User: How does this nanobody sit on its target, a bacterial carrier domain-containing protein?

Starting nanobody: EVQLVESGGGLVQPGGSLRLSCAASGFTFDGFSMAWYRQAPGKGRELVAGIYYDGRARYADSVKGRFTISRDNAKNTLYLQMNSLRPEDTAVYYCAAVNLDYDKLSDFRVYWGQGTLVTVSS

Target: MLSEKELFEKLEDAIRAVLNTEEGDITKESMFKADLDAESIDYLDISYEIEQRTGVELDFTEALQYITEKKGDDITDISVQDIIDYMMLVLRKKEEEEKQ

The two are predicted to dock like this:
């Protein structure tokens, strides 16, 4: 199973591939809209790039539903760490299913 | 109710061309970014091309130079012109719409069409 560090590195690469950001500072605290200037369709592209790099299918609608359930349904932006937390959940569920 | 309906799929020989259409009802395109995805048998759904609300387009490397995405917001229709088709382009092609105007992240939605089959074979 990928570590959080490995996952962050792959997510950073996926984000740069889609958003063409030139700054070197993407952090776990970076906000997709406010800091990274993401648009709604970029989430679909980022999901694809993440799948290519990790083998983990990321449904961004499901990810946002999970995040809003935890943080409140009135939030307007998410962080890189929010996606990492969701993806770690997905990876743990897959590992548990493989042990059954 | 939001609906996306794809059309224009079919059987075509390698090197041929097809034009896919996606007609939308229940919403207007000017608040949405649009994309085409495809799914080959036994594979996951992959991005083919996306078009932002302002007309910027992006393409998967595998189709760049062969496929052209476009939109006609007045007709609520998305298009994919596919040229120089190859057997590996065989897939069900899906139209997707992503809303831009939401007050809350819980209102984020991706709408999918039912798909249109493209078969590239001799």
């Amino acid at each position: 199973m990928l570590s959080e560090k490995e996952l962050f590195e792959k997510l950073e690469d996926a984000i740069r591939a889609v958003l063409n950001t030139e700054e070197g500072d993407i952090t776990k605290e970076s906000m997709f809209k406010a800091d990274l200037d993401a648009e709604s369709i970029d989430y679909l592209d980022i999901s694809y790039e993440i799948e290519q790099r990790t083998g983990v299918e990321l449904d961004f609608t499901e990810a946002l539903q999970y995040i809003t359930e935890k943080k409140g349904d009135d939030i307007t932006d998410i962080s890189v760490q929010d996606i990492i937390d969701y993806m770690m959940l997905v990876l743990r569920k897959k590992e548990e299913e493989e042990k059954q | 109710e939001v609906q996306l309906v794809e059309s224009g799929g079919g059987l075509v020989q390698p090197g041929g061309s097809l034009r896919l259409s996606c007609a939308a009802s229940g919403f207007t395109f000017d608040g949405f970014s649009m994309a085409w995805y495809r799914q080959a048998p036994g594979k996951g759904r992959e991005l083919v091309a996306g078009i932002y609300y302002d007309g910027r387009a992006r393409y998967a490397d595998s189709v760049k130079g062969r496929f052209t995405i476009s939109r006609d917001n007045a007709k609520n229709t998305l298009y994919l012109q596919m040229n120089s088709l190859r057997p590996e382009d065989t897939a069900v092609y899906y139209c997707a719409a992503v809303n831009l105007d939401y007050d809350k992240l819980s209102d984020f939605r991706v709408y999918w069409g039912q798909g249109t089959l493209v078969t590239v074979s001799s």

Reply: Binder Ser33 and Tyr52 rest against target Ile41, while binder Arg56 and Arg58 form salt bridges with target Glu39 and Asp45. From the binder's CDR3, Val98 and Phe108 cover the target helix around Ser40, Tyr102 meets target Lys33, and Leu105 lies along the target loop from Ile75 to Ile78. Numbering is sequential along each chain, not an antibody scheme. All structures and binding changes here are computed predictions, not measurements.

User: Suppose Lys104Glu is introduced into the binder. What happens to binding?

Reply: Probably little changes. The lysine only grazes target Asp73, Asp74 and Ile75, and glutamate settles against Asp74, so charge seems unimportant in this arrangement. The starting design remains the incumbent, the best so far, on which each round builds.

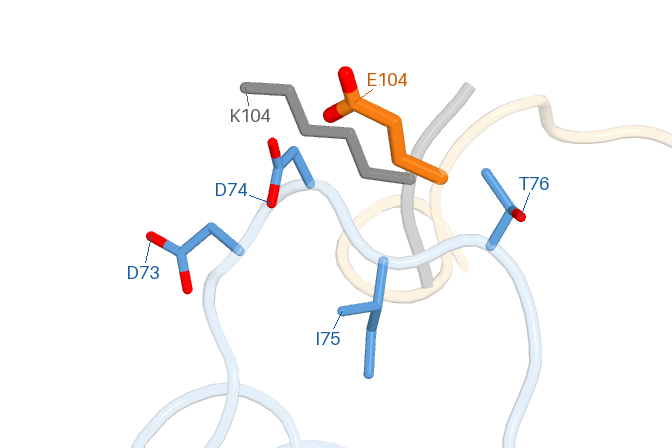
Lys104Glu near target Asp73 to Thr76, with the old side chain gray, the new one orange and target residues blue. Each close-up shows one of several predicted models, with close polar atoms joined by dashes; the text goes by what most predictions agree on, which may be fewer bonds.

User: Does Arg56Lys weaken the interaction?

Reply: No, it is predicted to be essentially unaffected. Lysine keeps the charge that pairs with target Glu39, but the variant is too uncertainly placed to tell whether the bridge survives. Arginine stays.

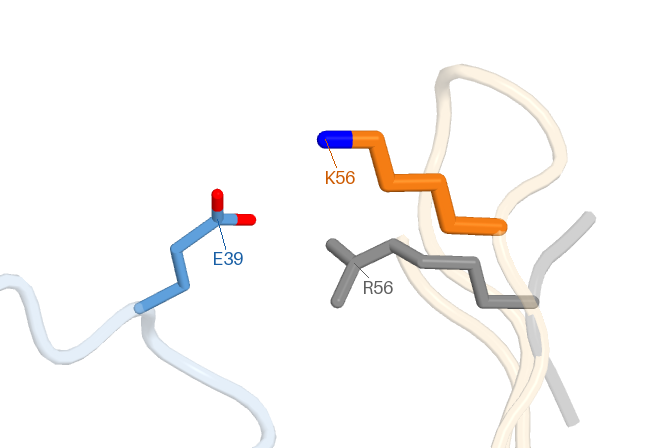
Arg56Lys beside target Glu39.

User: I'm thinking about Ser106Ala. Worth it?

Reply: Not for binding; no change is expected. Serine skims target Thr68 and Asp73, whereas alanine leans on Thr68. The hydroxyl apparently adds little in this design, and the incumbent stands.

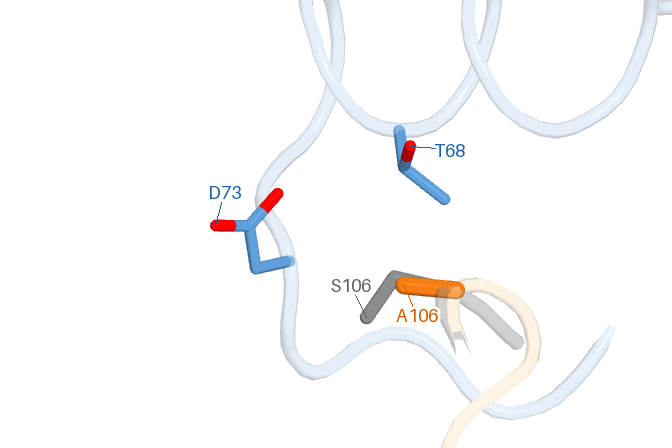
Ser106Ala with target Thr68 and Asp73.

User: What if Tyr53Ser/Val98Ser/Phe108Lys go in together?

Reply: Binding is predicted to weaken, so they are dropped. Binder Tyr53 hardly reaches the target, but Val98 covers target Ile41 and Leu44, and Phe108 covers target Tyr43 and Leu64. Polar replacements plausibly spoil that hydrophobic packing, though the new geometry is unclear and no single substitution can be blamed.

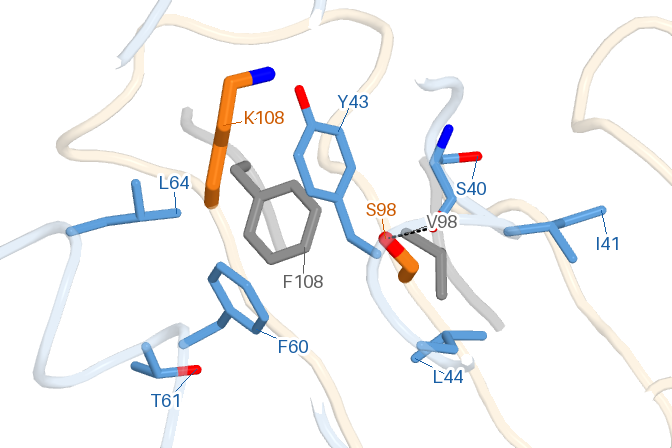
Phe108Lys and Val98Ser among target Ile41, Tyr43, Leu44 and Leu64.

User: Does Leu105Met loosen the complex?

Reply: No, predicted binding holds level. Flexible methionine keeps the loop contacts, including a backbone hydrogen bond with target Ile75, and also reaches target Tyr43 and Leu64. The extra reach brings no evident benefit, so leucine stays.

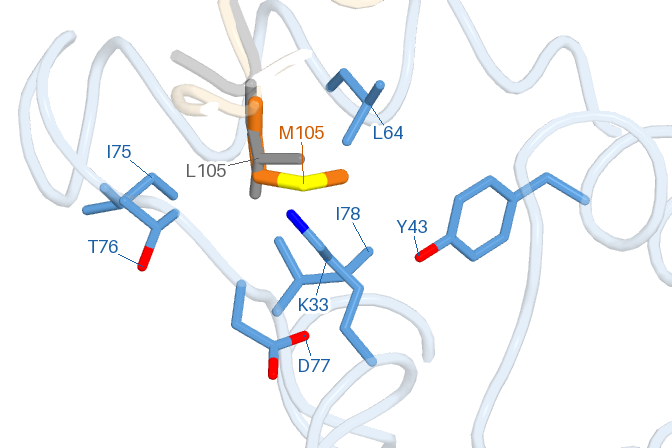
Leu105Met with target Tyr43, Leu64 and Ile75 to Ile78.

User: Is Val98Tyr worth making?

Reply: Probably not; binding is predicted to fall. Compact valine fits against target Ser40, Ile41 and Leu44. Tyrosine cannot be placed reliably, but its ring may be too large for a spot so close to the helix. Valine stays.

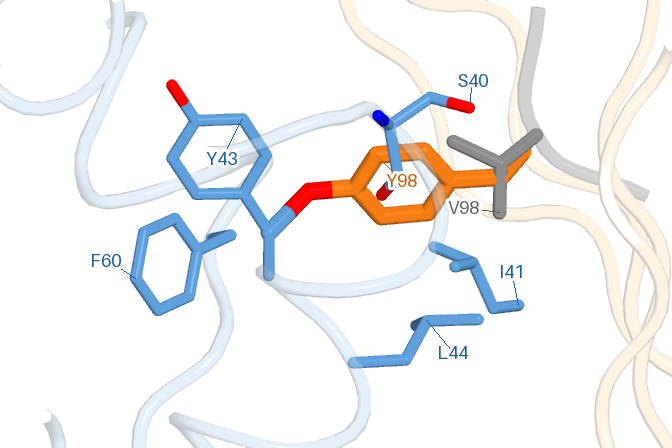
Val98Tyr near target Ser40, Ile41 and Leu44.

User: Suppose the binder carries Arg56Ser. What happens?

Reply: Little change in binding is expected, so it is not kept. Serine's placement is uncertain, but it cannot make arginine's salt bridge with target Glu39, which suggests that bridge is dispensable.

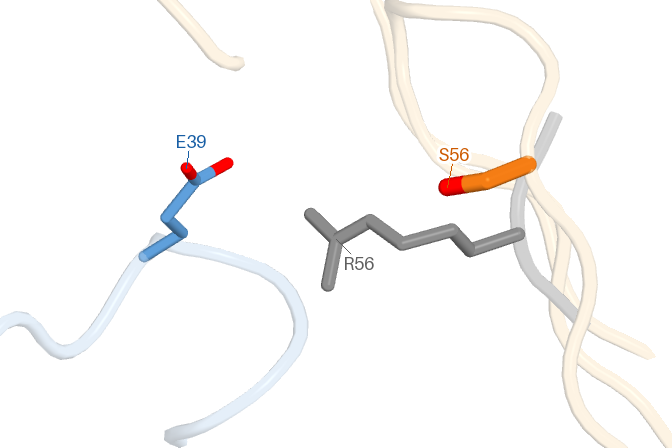
Arg56Ser beside target Glu39.

User: Does Tyr102Ser weaken binding?

Reply: No, the predicted interaction tightens greatly, making this the incumbent. Tyrosine lies against target Lys33, while serine finds no lasting partner. Elsewhere, binder Lys104 gains a salt bridge and Ser106 a hydrogen bond, both with target Asp73, as binder Leu105 loses its backbone bond to target Ile75 and its contact with Ile78. Removing the ring may let CDR3 settle more favorably.

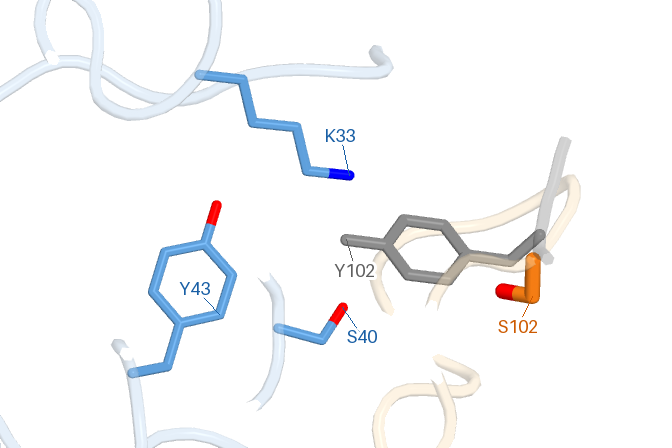
Tyr102Ser near target Lys33, Ser40 and Tyr43.

User: Would Lys104Trp be worth adding to that?

Reply: Probably not; weaker binding is expected. Tryptophan rests on target Asp74 but gives up lysine's salt bridge with target Asp73, and binder Ser106 loses its hydrogen bond there too. A neutral ring seems a poor trade for those polar links to an acidic loop. Lysine stays.

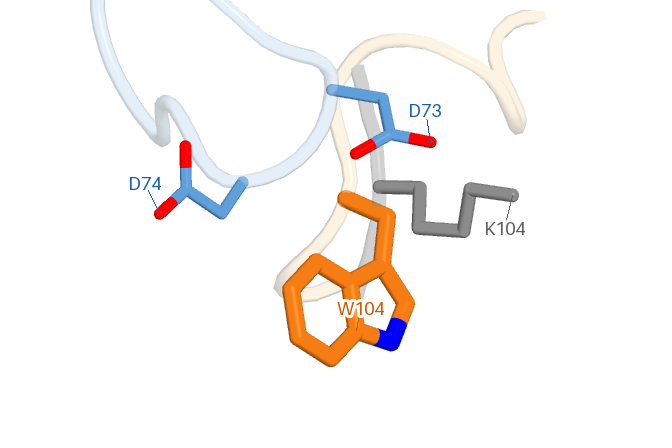
Lys104Trp beside target Asp73 and Asp74.

User: What would Ser33Thr do?

Reply: It is predicted to weaken binding, so serine remains. Both CDR1 side chains touch target Ile41, but with threonine, binder Tyr52 moves its hydrogen bond from target Asp42 to Glu39. The added methyl may crowd this corner and nudge its neighbor.

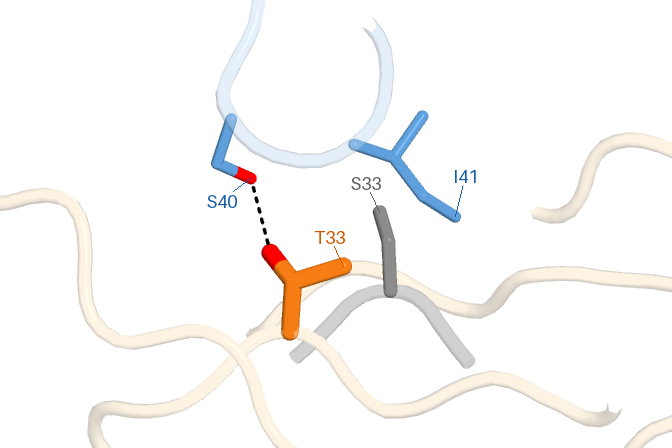
Ser33Thr with target Ser40 and Ile41.

User: Does Met34Tyr hurt the interaction?

Reply: No, modelled binding is essentially unchanged. Either side chain only brushes target Ile41, so this CDR1 position seems to contribute little to the interface. The incumbent stands.

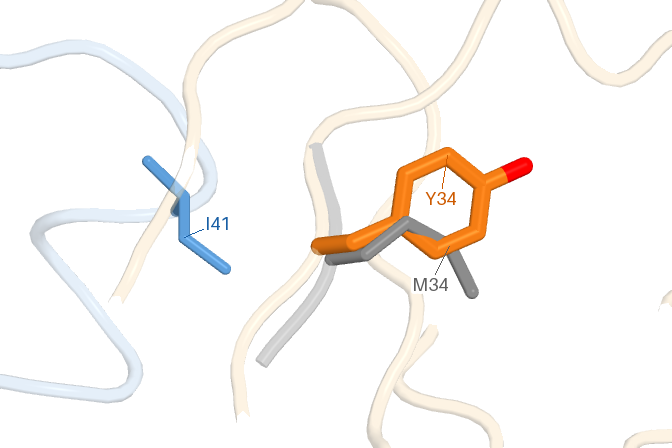
Met34Tyr near target Ile41.

User: I'm considering Tyr53Asp/Ser102Pro/Phe108Tyr. Worth it?

Reply: Probably, yes. A gain is predicted, and all three join the incumbent. Binder Tyr108 keeps phenylalanine's packing against target Tyr43, Phe60, Thr61 and Leu64 and hydrogen-bonds to the backbone of target Ser40, while a backbone bond to Thr61 disappears. Binder Asp53 has no regular partner, and Pro102, which may stiffen CDR3, only grazes target Ser40.

In the binder's framework, Tyr37 gains a hydrogen bond to the backbone of target Asp45, and Trp112 meets target Tyr48. The new hydroxyl is a tempting explanation, but the three substitutions share the credit.

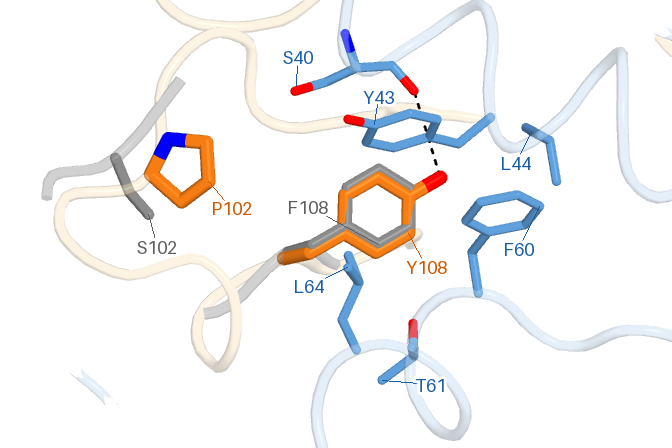
Phe108Tyr and Ser102Pro with target Ser40, Tyr43, Phe60, Thr61 and Leu64.

User: Suppose Lys104Arg is introduced. What follows?

Reply: Probably little change at all. Arginine lies against target Asp73 and forms a salt bridge with it, just as lysine does, so either positive side chain appears to serve. Lysine is retained.

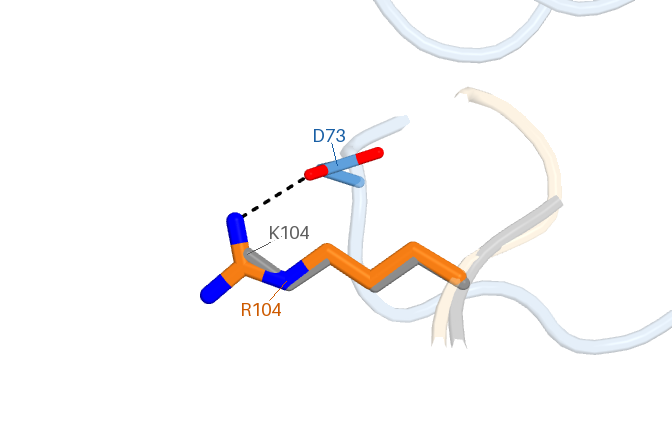
Lys104Arg beside target Asp73.

User: Does Asn99Tyr weaken the interaction?

Reply: No, it is predicted to tighten, and this becomes the incumbent. Tyrosine itself scarcely touches target Ser40 and loses asparagine's backbone hydrogen bond to it. Neighboring binder Leu100 also loses a backbone bond to Ser40, but now nestles against that residue and target Tyr43, while binder Arg58 gains a hydrogen bond to the backbone of target Val18.

Binder Val98 lets go of target Ile41, and binder Tyr108 no longer rests on target Ser40. The benefit may come indirectly from a reshaped CDR3, though these mixed changes do not settle it.

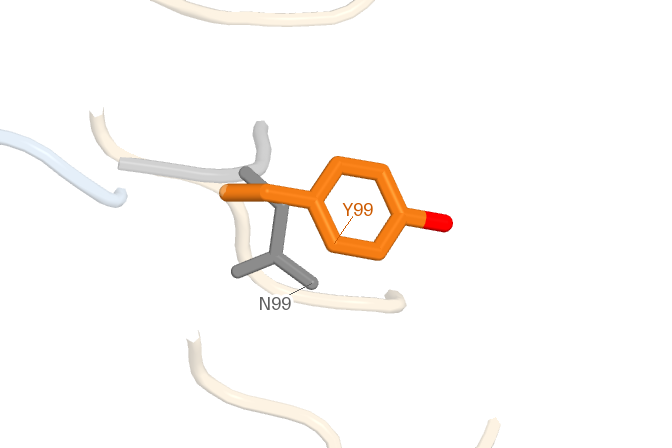
Asn99Tyr, with no target residue close enough to be drawn.

User: Is Val98Ile/Lys104Arg/Leu105Val worth trying?

Reply: Probably not; predicted binding falls, and the set is dropped. Binder Ile98 adds target Leu44 to valine's contact with Ser40. Binder Arg104 bridges to target Asp73, where lysine now has no steady contact. Binder Val105 keeps the loop packing, reaches target Leu64 and restores the backbone bond with target Ile75, and binder Pro102 gains a backbone bond to target Lys33. These added contacts do not explain the loss, and the culprit is not isolated.

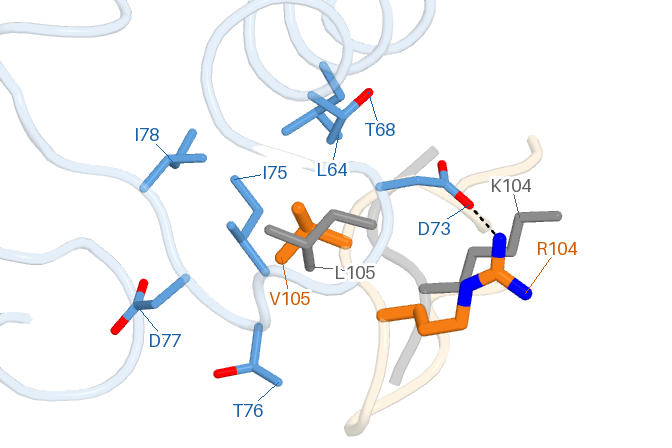
Leu105Val and Lys104Arg with target Leu64, Asp73 and Ile75 to Ile78.

User: What happens with Ser33Ala/Pro102Glu/Leu105Pro?

Reply: Little change is expected, so the incumbent stands. Binder Ala33 still touches target Ile41 but cannot make serine's hydrogen bond to Ser40. Binder Glu102 bonds to target Lys33 through its backbone, and binder Pro105 holds target Ile75 and Thr76 but releases Asp77. Binder Tyr52 shifts its hydrogen bond from target Asp42 to the Ile41 backbone. Gains and losses may cancel.

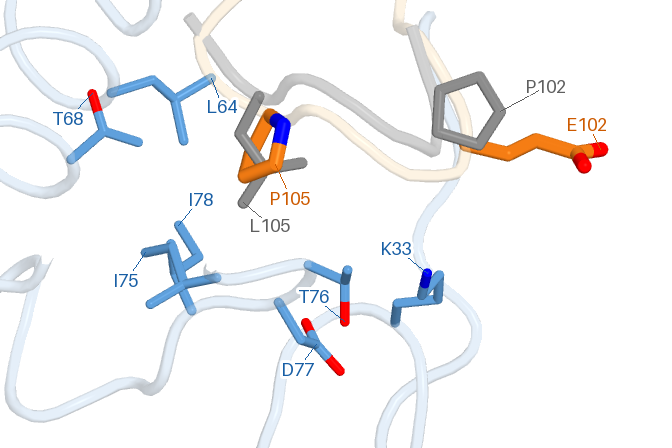
Leu105Pro and Pro102Glu with target Lys33 and Ile75 to Ile78.

User: Does Pro102Gly loosen the complex?

Reply: No, computed binding is about the same. Both residues just skim target Lys33 and Thr76, although binder Tyr108 loses the hydrogen bond it now makes to the backbone of target Leu44. Neither that bond nor proline's rigidity looks essential. Proline stays.

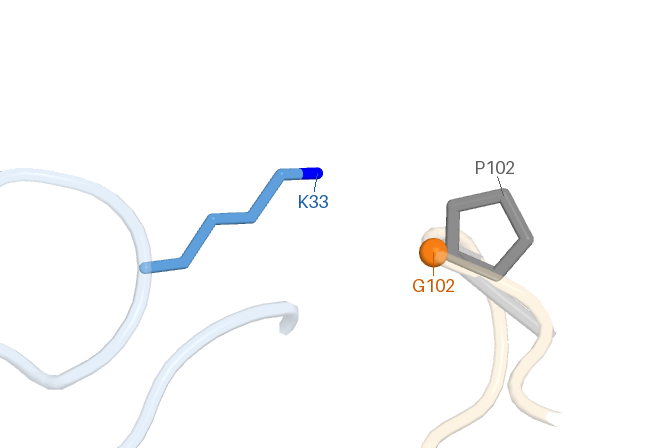
Pro102Gly near target Lys33.

User: I'm thinking about Tyr52Asp/Leu100Arg/Tyr108Lys. Worth it?

Reply: Probably not; binding is predicted to fall sharply, and none is kept. Binder Tyr52 covers target Glu39 and Ile41 and bonds to Asp42, so aspartate would put a negative charge between two acids. Binder Leu100 and Tyr108 both cover target Tyr43, with Tyr108 extending over target Phe60 and Leu64, a nonpolar surface that likely suits charged side chains poorly. This variant has no reliable placement, and each substitution's share is unknown.

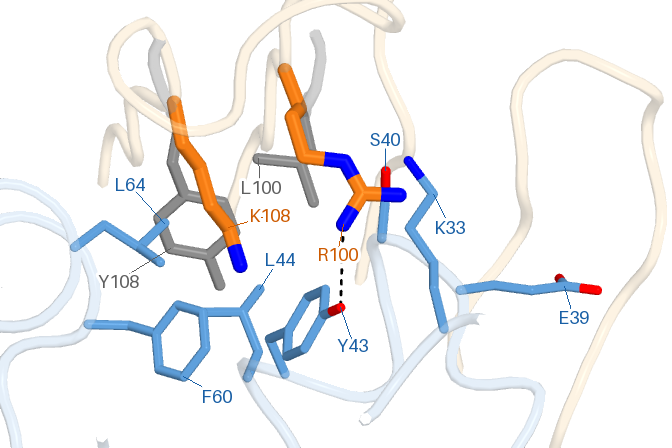
Tyr108Lys and Leu100Arg among target Ser40, Tyr43, Leu44, Phe60 and Leu64.

User: Which design comes out best overall?

Reply: The one carrying Tyr53Asp/Asn99Tyr/Tyr102Pro/Phe108Tyr. It is predicted to bind far better than the start, with moderate confidence in its modelled interface.

Final nanobody: EVQLVESGGGLVQPGGSLRLSCAASGFTFDGFSMAWYRQAPGKGRELVAGIYDDGRARYADSVKGRFTISRDNAKNTLYLQMNSLRPEDTAVYYCAAVYLDPDKLSDYRVYWGQGTLVTVSS

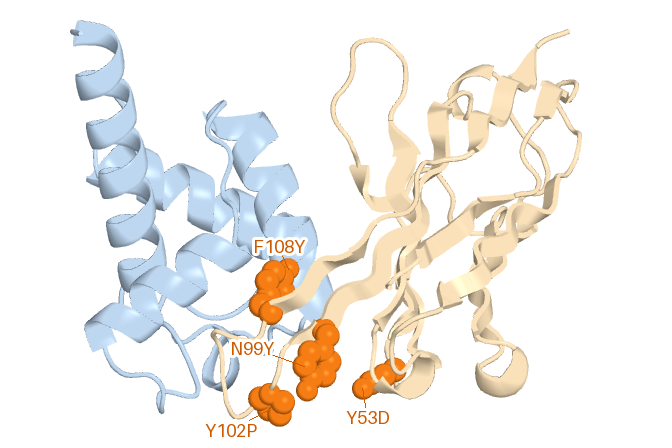
The final complex, with the target pale blue, the binder pale orange and the side chains that differ from the start as orange spheres.

User: What does this target want from a binder?

Reply: The predictions favor nonpolar cover for its helices: an aromatic ring at binder position 108 over target Tyr43, Phe60 and Leu64, with binder Leu100 alongside, and binder Tyr37, Val110 and Trp112 around target Leu44. Close to target Ser40 and Ile41, they favor compact side chains such as the binder's Ser33 and Val98. Binder Tyr52 and Arg58 supply polar partners for target Asp42 and Asp45, and leucine or methionine at binder position 105 suits the target's Ile75 loop.

CDR3 positions with little direct contact matter too: the predictions prefer tyrosine at 99 and something smaller than tyrosine at 102. They argue against extra bulk at 33 or 98, tryptophan at 104, and combinations that put charges in place of the packing residues at 52, 100 and 108.